Student: Which part of the target does this nanobody cover? The target is a rhodanese domain-containing protein from the Parcubacteria group, and the sequence may be just one domain of it.
Target sequence: MQVKQLKAEVGSGKDIMIVDVREHDEYEKGEKMDEATNIPMGQMFIEASQGRLPKDKKIITVCKSGTRCQIVAKELKEKGYDIEFLEGGMDAWKGE
Starting nanobody: QVQLVESGGGLVQAGGSLRLACIASGRTDGRYDTAWFRQAPGKEREFVAAIRWNGGSTYYGESVKGRFTISRDNAKNTVYLQMNRLKPEDTAVYFCAAFGVGDTVDDDDENDLFWGQGTQVTVSS

Predicted starting complex, target first:
Amino acid sequence: MQVKQLKAEVGSGKDIMIVDVREHDEYEKGEKMDEATNIPMGQMFIEASQGRLPKDKKIITVCKSGTRCQIVAKELKEKGYDIEFLEGGMDAWKGE
Amino acid sequence: QVQLVESGGGLVQAGGSLRLACIASGRTDGRYDTAWFRQAPGKEREFVAAIRWNGGSTYYGESVKGRFTISRDNAKNTVYLQMNRLKPEDTAVYFCAAFGVGDTVDDDDENDLFWGQGTQVTVSS
Repeated sequence: MQVKQLKAEVGSGKDIMIVDVREHDEYEKGEKMDEATNIPMGQMFIEASQGRLPKDKKIITVCKSGTRCQIVAKELKEKGYDIEFLEGGMDAWKGE
Repeated sequence: QVQLVESGGGLVQAGGSLRLACIASGRTDGRYDTAWFRQAPGKEREFVAAIRWNGGSTYYGESVKGRFTISRDNAKNTVYLQMNRLKPEDTAVYFCAAFGVGDTVDDDDENDLFWGQGTQVTVSS
């Protein structure tokens, strides 16, 4: 998902779950989206395996540059989640 | 720009142990989180374990928690997966992946996802 599209979806109040998959200290020190919940990448895989992530709601993964969030989105999409990643991550988000 | 090579796979009896290594070469001066995944024939790829670039956080899939230990040696650019009390259901190709944390302003080649070629682990009953 491109930054412009995500900003539009957030601005319209769509019911989406935004997950920042950076480590907690990266998340706390870095620029972050107020709309996001922080679940580190490794923990995100654990949450999925325990059935604690919604399958009936769109999930958008965010990280710094798009790499970690892309891997999470790809792996969980194969398991039936409605999930995408923010292309370019927080680096692209703050550049908009 | 980073190459990953897995080693340490092989044939082992149930209850036995193996230690996999994920050895990084090339441009290794960046910060890379590392994860192990596995794929058995006819099954979806499964998350196994992950370790942060500084070794500070580790994560384990439920099927391996308590049996597998992930660790790293930054002097050797190597991440290890110690696999104890192996079961036949652990039989799979094991892949390591490296993820750049991408926090430098100078790194405009930040396609920071690299995969190894995989190493076969076979656990006989």

Tutor: Numbering simply runs along each chain as shown. The nanobody covers helical residues Asp25, Glu26, Met41 to Gln43, Phe45, Ile46, Gln50, Thr67, Arg68, Gln70, Ile71, Lys74, Glu75 and Lys79, plus loop residues Glu23, Pro40, Lys64 and Ser65. So the surface mixes acidic spots, basic spots and greasy patches. In the starting model, binder Arg52 pairs with target Asp25, binder Arg45 with target Glu75, and binder Glu44 with target Lys79, while binder Phe37 and Phe47 lie against target Phe45. Everything here, structures and binding outcomes alike, is computed from models, not measured in a lab.

Student: The first step makes two mutations in CDR2: serine 57 to histidine and tyrosine 59 to leucine. What do the old residues touch?

Tutor: Both hydrogen-bond to target Glu23, and Tyr59 also rests against Pro40, Gly42, Gln43 and Ile46. With the pair changed, predicted affinity falls sharply, and the starting design remains the current lead. The model no longer settles on a reliable placement, so there are no new contacts to read. Leucine cannot hydrogen-bond through its side chain, which may contribute, but the two mutations can't be separated.

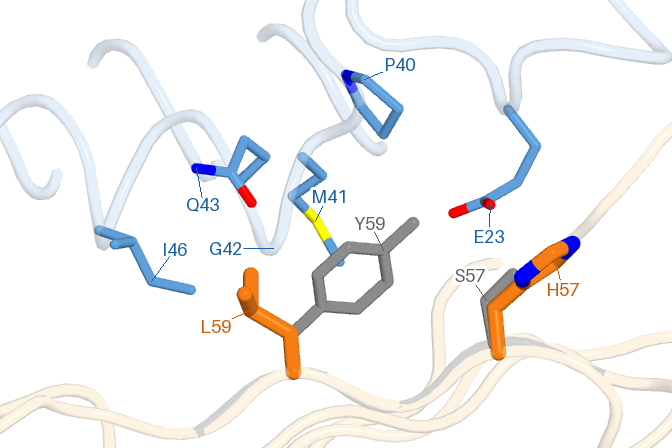
Close-up of serine 57 to histidine and tyrosine 59 to leucine near target Glu23, Pro40 and Gln43, with old side chains gray, new ones orange and target residues blue. Each close-up shows one of several predicted models, with close polar atoms joined by dashes; the text follows the consensus of the predictions, so the two can differ.

Student: Next come two CDR3 mutations, aspartate 103 to arginine and aspartate 112 to histidine. Asp103 only grazes target Lys64, and Asp112 sits against Thr67. How does the pair do?

Tutor: It is disfavored by the calculation, and the current lead stands. Again the modeled placement is unreliable. Arginine 103 would bring positive charge toward the positive Lys64, a plausible cost, though histidine 112 could equally be to blame.

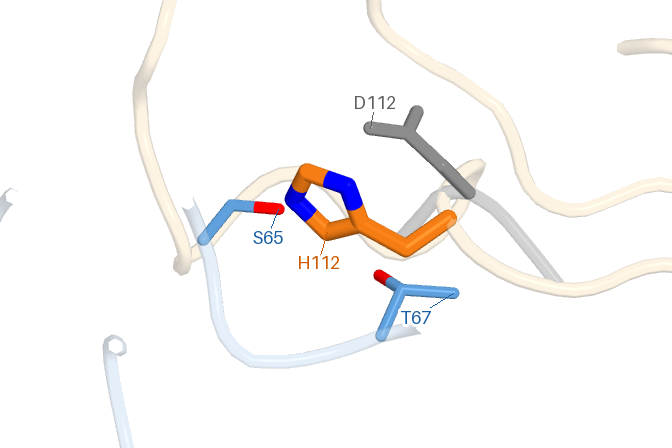
Close-up of aspartate 112 to histidine, with target Ser65 and Thr67.

Student: This step has a single mutation, leucine 113 to tyrosine, also in CDR3. The leucine lies against target Ile71. What does tyrosine do?

Tutor: The modeled interaction gets stronger, so tyrosine 113 joins the current lead. The new side chain still rests on Ile71. Its larger aromatic surface may cover this patch better, but the listed contact is the same as before, so that is only a suggestion.

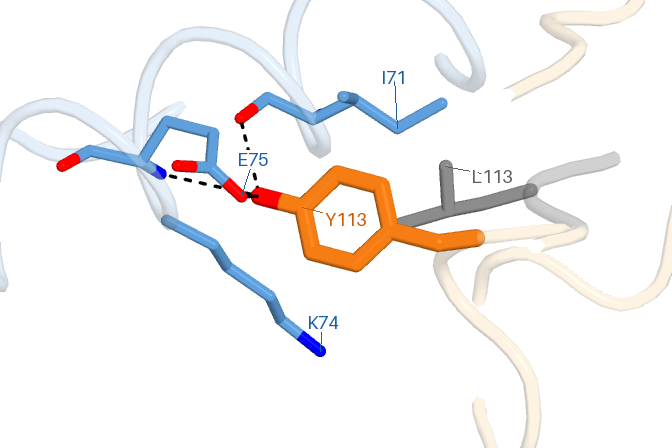
Close-up of leucine 113 to tyrosine, with target Ile71, Lys74 and Glu75.

Student: Now aspartate 33 to glutamate in CDR1, together with glutamate 110 to glutamine in CDR3. Asp33 sits near target Glu23, negative beside negative, and Glu110 has no steady partner.

Tutor: Predicted binding is improved, and both mutations are carried forward. Glutamate 33 is still an acid near Glu23, glutamine 110 just brushes Thr67, and binder Tyr59 lets go of Ile46. None of this accounts for the gain. Removing a negative charge at 110 may help on a surface with acidic spots, but the credit can't be assigned to either mutation.

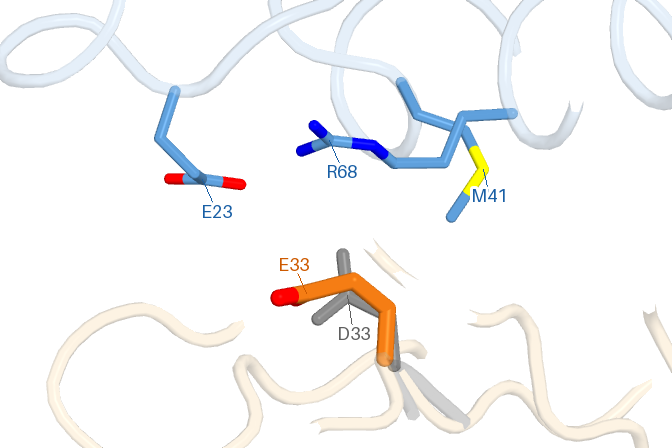
Close-up of aspartate 33 to glutamate, with target Glu23, Met41 and Arg68.

Student: What about two glycines in CDR3, glycine 100 to leucine and glycine 102 to phenylalanine? Gly100 lightly touches Thr67 and Arg68, and the backbone of Gly102 hydrogen-bonds to Lys64.

Tutor: Predicted affinity is lower, so the glycines stay. Leucine 100 keeps only a light touch on Thr67, and phenylalanine 102 finds no steady partner. Neighboring Val101 loses its contacts with Arg68, and although Asp112 now hydrogen-bonds to Thr67, that doesn't make up the difference. Perhaps the bulkier side chains disturb this stretch of loop.

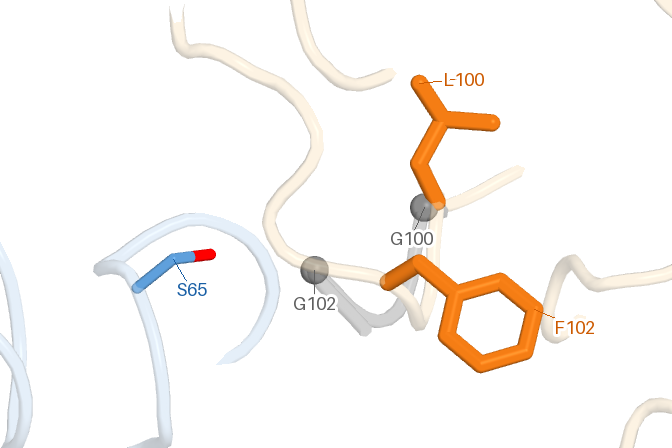
Close-up of glycine 100 to leucine and glycine 102 to phenylalanine, with target Ser65.

Student: Valine 105 to alanine is next. Val105 is in CDR3 but has no steady contact with the target. Does trimming it matter?

Tutor: Hardly: predicted binding is essentially unchanged, and the current lead keeps its valine. Alanine 105 touches nothing on the target either, which fits a position away from the interface. The model does drop a hydrogen bond between binder Tyr113 and target Lys74, apparently at little cost.

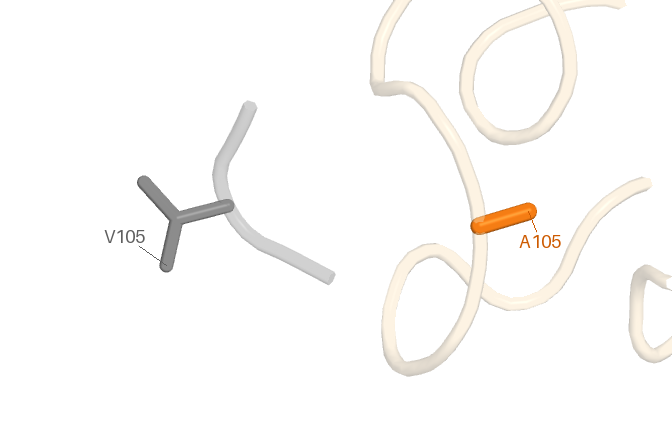
Close-up of valine 105 to alanine, where no target residue is close enough to be drawn.

Student: Phenylalanine 99 to glutamate puts a charge in CDR3 where the phenylalanine rests on target Met41 and Ile71. How is that received?

Tutor: Predicted affinity drops by a large margin, and the phenylalanine is retained. The model gives no dependable pose for the variant. The likely reason is polarity: a charged acid is a poor match for two greasy residues.

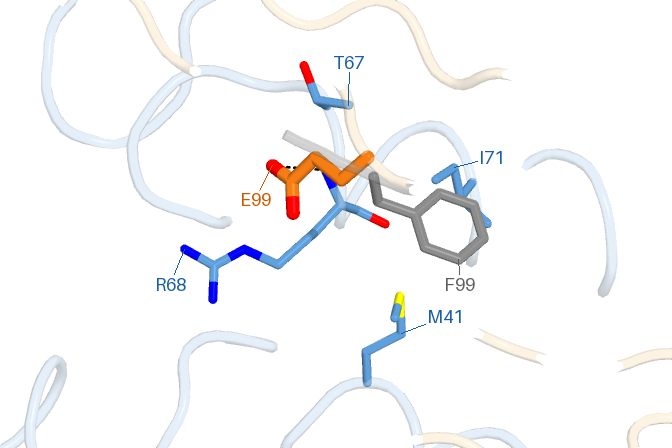
Close-up of phenylalanine 99 to glutamate, with target Met41, Thr67, Arg68 and Ile71.

Student: The following step pairs tyrosine 59 to isoleucine with phenylalanine 99 to leucine. Tyr59 still hydrogen-bonds to Glu23 and lies along Pro40, Gly42 and Gln43, and Phe99 still covers Met41 and Ile71.

Tutor: The calculation strongly disfavors the pair, and neither mutation is kept. No trustworthy set of new contacts emerges. Isoleucine 59 can't replace the tyrosine's hydrogen bond, a probable part of the problem, but this step doesn't say what leucine 99 would do alone.

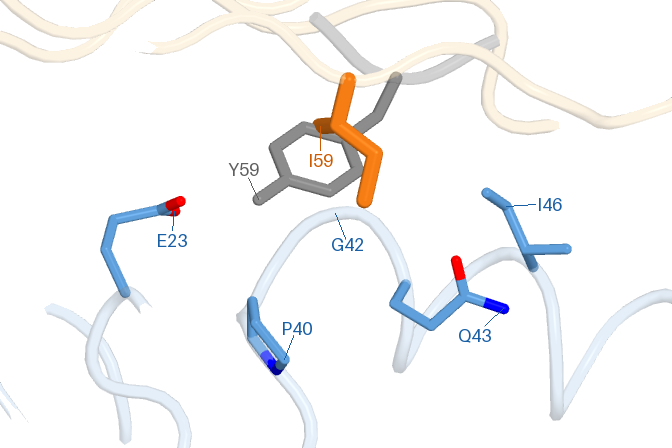
Close-up of tyrosine 59 to isoleucine, with target Glu23, Pro40, Gly42, Gln43 and Ile46.

Student: Then tyrosine 59 to phenylalanine is a cleaner test. It keeps the aromatic ring and removes only the hydroxyl group from the residue that touches Glu23, Pro40, Gly42 and Gln43.

Tutor: Even so, the modeled interaction gets much weaker, and Tyr59 remains in the current lead. The variant's pose isn't reliable enough to list contacts. Since only the hydroxyl differs, the hydrogen bond to Glu23 probably matters a great deal in this model.

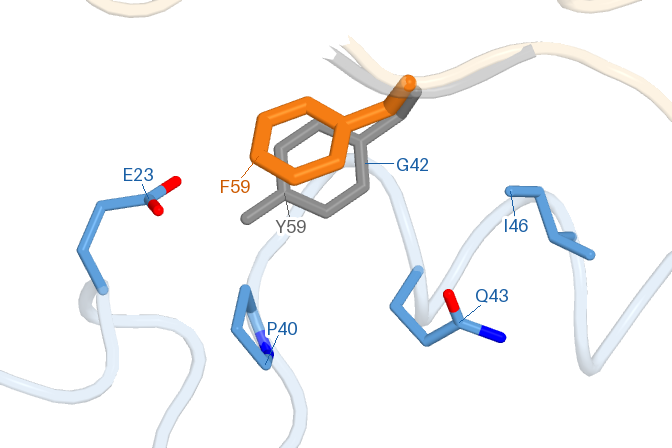
Close-up of tyrosine 59 to phenylalanine, with target Glu23, Pro40, Gly42, Gln43 and Ile46.

Student: Aspartate 103 to proline returns to the CDR3 residue that only grazes Lys64. What changes?

Tutor: Predicted binding is reduced, so aspartate 103 stays. Proline 103 has no steady target contact, and the backbone hydrogen bonds from Val101 to Arg68 and from Gly102 to Lys64 both disappear. Proline restricts the backbone, which may make it harder for the loop to keep those bonds.

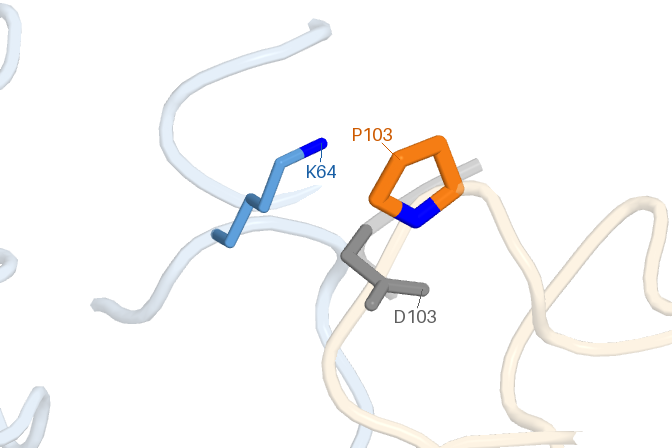
Close-up of aspartate 103 to proline, with target Lys64.

Student: Arginine 52 to lysine, in CDR2, keeps the positive charge. The arginine pairs with target Asp25 and lies against Glu23. Is lysine a fair substitute?

Tutor: Not according to the prediction: affinity is far lower, and the arginine remains. Yet lysine 52 keeps both the salt bridge to Asp25 and the contact with Glu23. Binder Ser57 loses its hydrogen bond to Glu23, while the backbone of Gln110 gains one to Thr67. Arginine's larger, multiply hydrogen-bonding end group may suit this acidic corner better, but the contacts don't fully explain so large a drop.

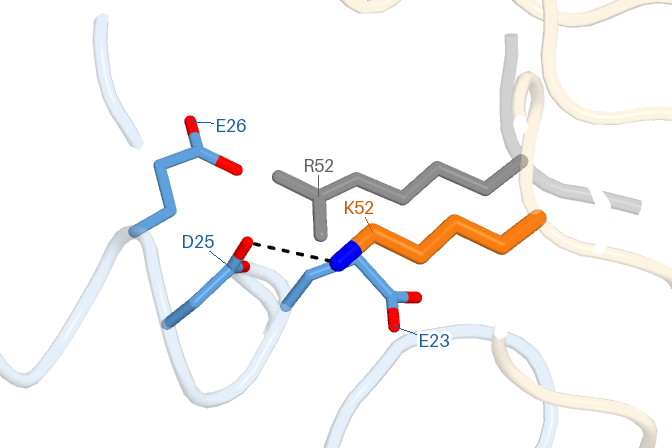
Close-up of arginine 52 to lysine, with target Glu23, Asp25 and Glu26.

Student: Two CDR3 mutations again: valine 101 to isoleucine and asparagine 111 to valine. Val101 rests on Arg68 and hydrogen-bonds to it through its backbone. Asn111 hydrogen-bonds to Ser65, and its backbone does so to Thr67.

Tutor: The pair comes out worse in the prediction, and the current lead is unchanged. Isoleucine 101 still rests on Arg68 but loses the backbone bond, and valine 111 only skims Thr67. Valine's side chain can't hydrogen-bond to polar Ser65, a likely cost, though the two effects remain tangled.

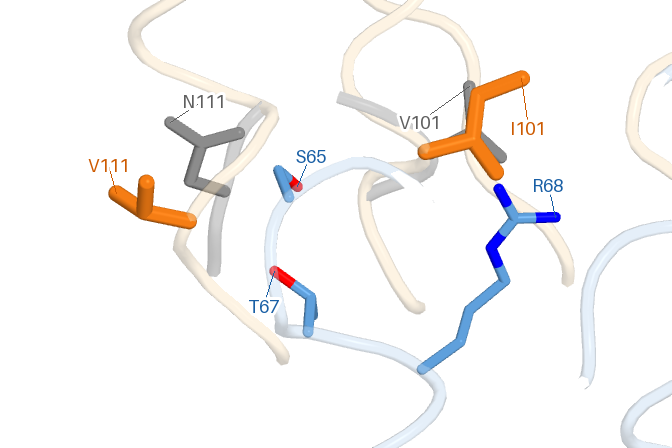
Close-up of valine 101 to isoleucine and asparagine 111 to valine, with target Ser65, Thr67 and Arg68.

Student: What if valine 101 becomes aspartate while aspartate 103 becomes tryptophan? An acid at 101 would sit near Arg68, which the valine already touches, and Asp103 barely reaches Lys64.

Tutor: The acid does form a salt bridge with Arg68, plus contacts with Lys64 and Ser65, yet predicted affinity falls and both original residues stay. Aspartate 101 also sits near the like-charged Glu26, which may offset some of the benefit. Tryptophan 103 finds no steady partner, Gly102 loses its backbone bond to Lys64, and Tyr113 loses Thr67.

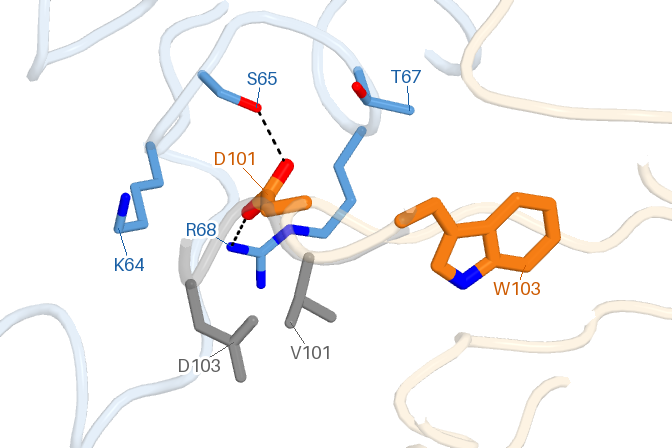
Close-up of valine 101 to aspartate and aspartate 103 to tryptophan, with target Lys64, Ser65, Thr67 and Arg68.

Student: Phenylalanine 99 to isoleucine swaps one greasy side chain for a smaller one, where the phenylalanine covers Met41 and Ile71.

Tutor: This mutation is favored by the calculation, and isoleucine 99 enters the current lead. It leaves Met41 but keeps Ile71 and adds Thr67 and Arg68. Two hydrogen bonds vanish, from the Val101 backbone to Arg68 and from Tyr113 to Lys74. A compact greasy side chain perhaps fits this patch better than a bulky ring.

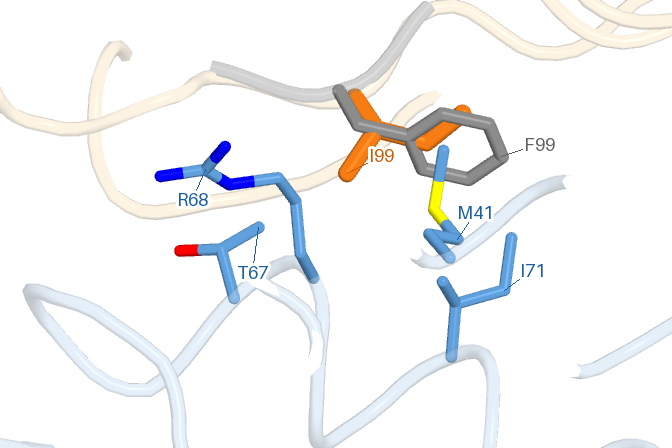
Close-up of phenylalanine 99 to isoleucine, with target Met41, Thr67, Arg68 and Ile71.

Student: Next, serine 57 to tryptophan in CDR2 and glycine 102 to asparagine in CDR3. Ser57 hydrogen-bonds to Glu23, and the Gly102 backbone to Lys64.

Tutor: Predicted binding is severely reduced, so neither is adopted. The modeled pose is too uncertain to show replacement contacts. Tryptophan is far larger than serine and may not fit beside Glu23, but asparagine 102 could share the blame.

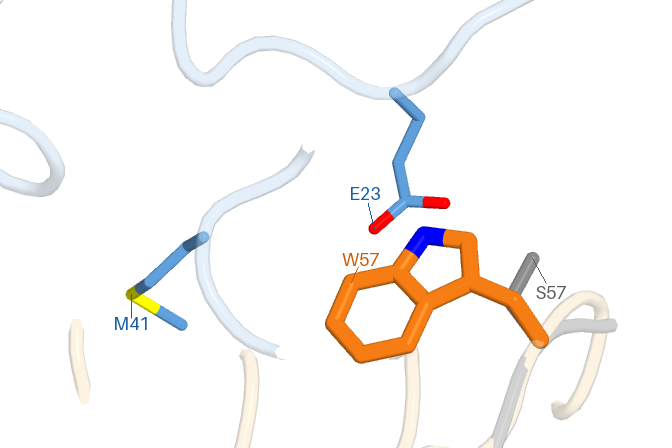
Close-up of serine 57 to tryptophan, with target Glu23 and Met41.

Student: Tyrosine 59 to aspartate places an acid where the tyrosine bonds to Glu23 and lies along Pro40, Gly42 and Gln43. What is the result?

Tutor: A large loss in predicted affinity, and the tyrosine stays once more. No dependable contacts replace the old ones. Aspartate is negative like Glu23, so repulsion is a reasonable inference, along with the loss of the aromatic ring.

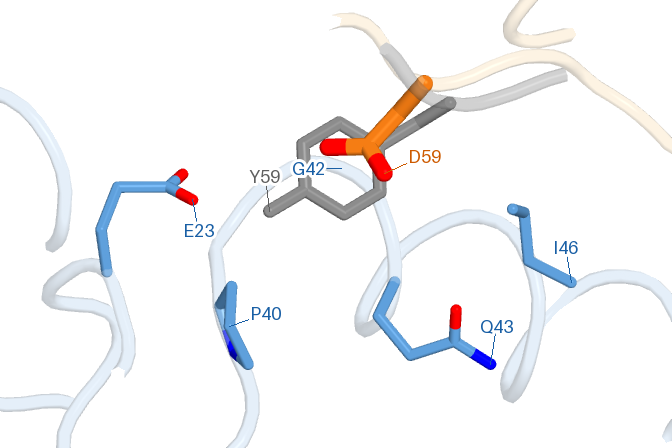
Close-up of tyrosine 59 to aspartate, with target Glu23, Pro40, Gly42, Gln43 and Ile46.

Student: And tyrosine 113 to threonine? In the current lead, the tyrosine rests on Thr67, Gln70 and Ile71.

Tutor: The prediction barely moves, so the current lead keeps its tyrosine. Threonine 113 makes only light contact with Thr67 and Ile71, but binder Trp115 now leans on Ile71. That may compensate for the smaller side chain.

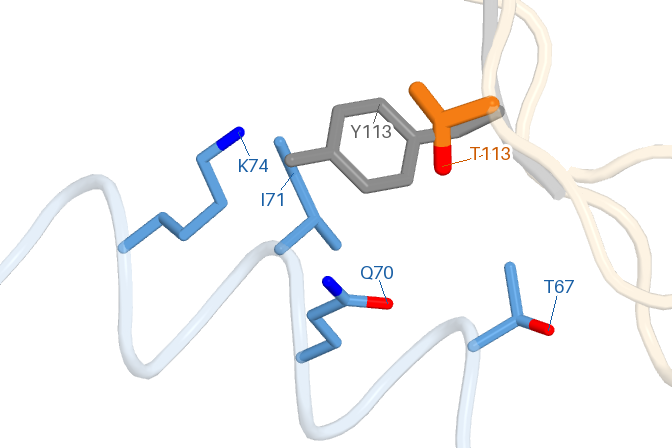
Close-up of tyrosine 113 to threonine, with target Thr67, Gln70, Ile71 and Lys74.

Student: So which design finishes as the overall best?

Tutor: The one carrying glutamate 33, isoleucine 99, glutamine 110 and tyrosine 113. Its predicted affinity is far higher than the starting design's, and its modeled interface is confident, though whether it really binds is unknown.
Final nanobody: QVQLVESGGGLVQAGGSLRLACIASGRTDGRYETAWFRQAPGKEREFVAAIRWNGGSTYYGESVKGRFTISRDNAKNTVYLQMNRLKPEDTAVYFCAAIGVGDTVDDDDQNDYFWGQGTQVTVSS

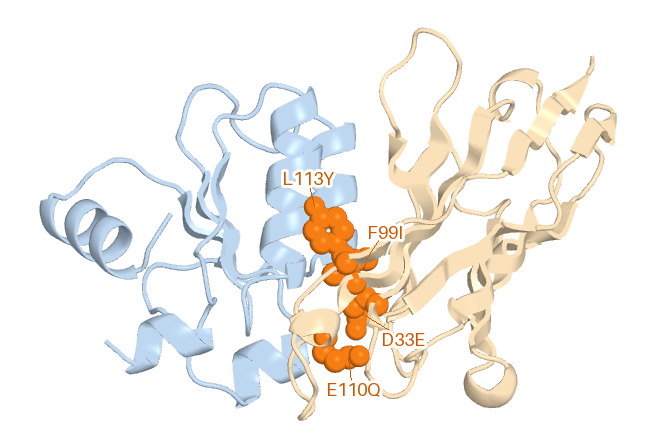
The whole final complex, with the target pale blue, the binder pale orange and the side chains that differ from the start shown as orange spheres.

Student: What does this target want from a binder, then?

Tutor: The predictions favor a polar, aromatic anchor at 59: tyrosine, with its hydroxyl, beside Glu23. Phenylalanine and aspartate each fail there alone, and leucine and isoleucine fail in pairs. They also favor arginine at 52, facing Glu23 and Asp25, since lysine's matching charge isn't enough. Small, polar serine 57 looks worth keeping, though it was changed only alongside other residues.

Against Ile71 and Thr67, position 99 wants a compact greasy side chain: isoleucine beats phenylalanine, and a charge is to be avoided. Leucine was never tested there alone. Position 113 is more forgiving. Tyrosine improves on leucine while phenylalanine is at 99, but threonine does about as well as tyrosine once isoleucine is there.

From 100 to 103, the predictions advise against proline at 103 and, less certainly, against bulk at the glycines, because the loop's backbone contacts with Lys64 and Arg68 are easily lost. Asparagine 111, which bonds to Ser65, also seems worth keeping, though it changed only with 101. Glutamate 33 and glutamine 110 help as a pair, for reasons the contacts don't reveal.

Finally, the framework supplies charge pairs to Glu75 and Lys79 and aromatic rings against Phe45. No step tests those, so keeping them is a sensible default, not a demonstrated need.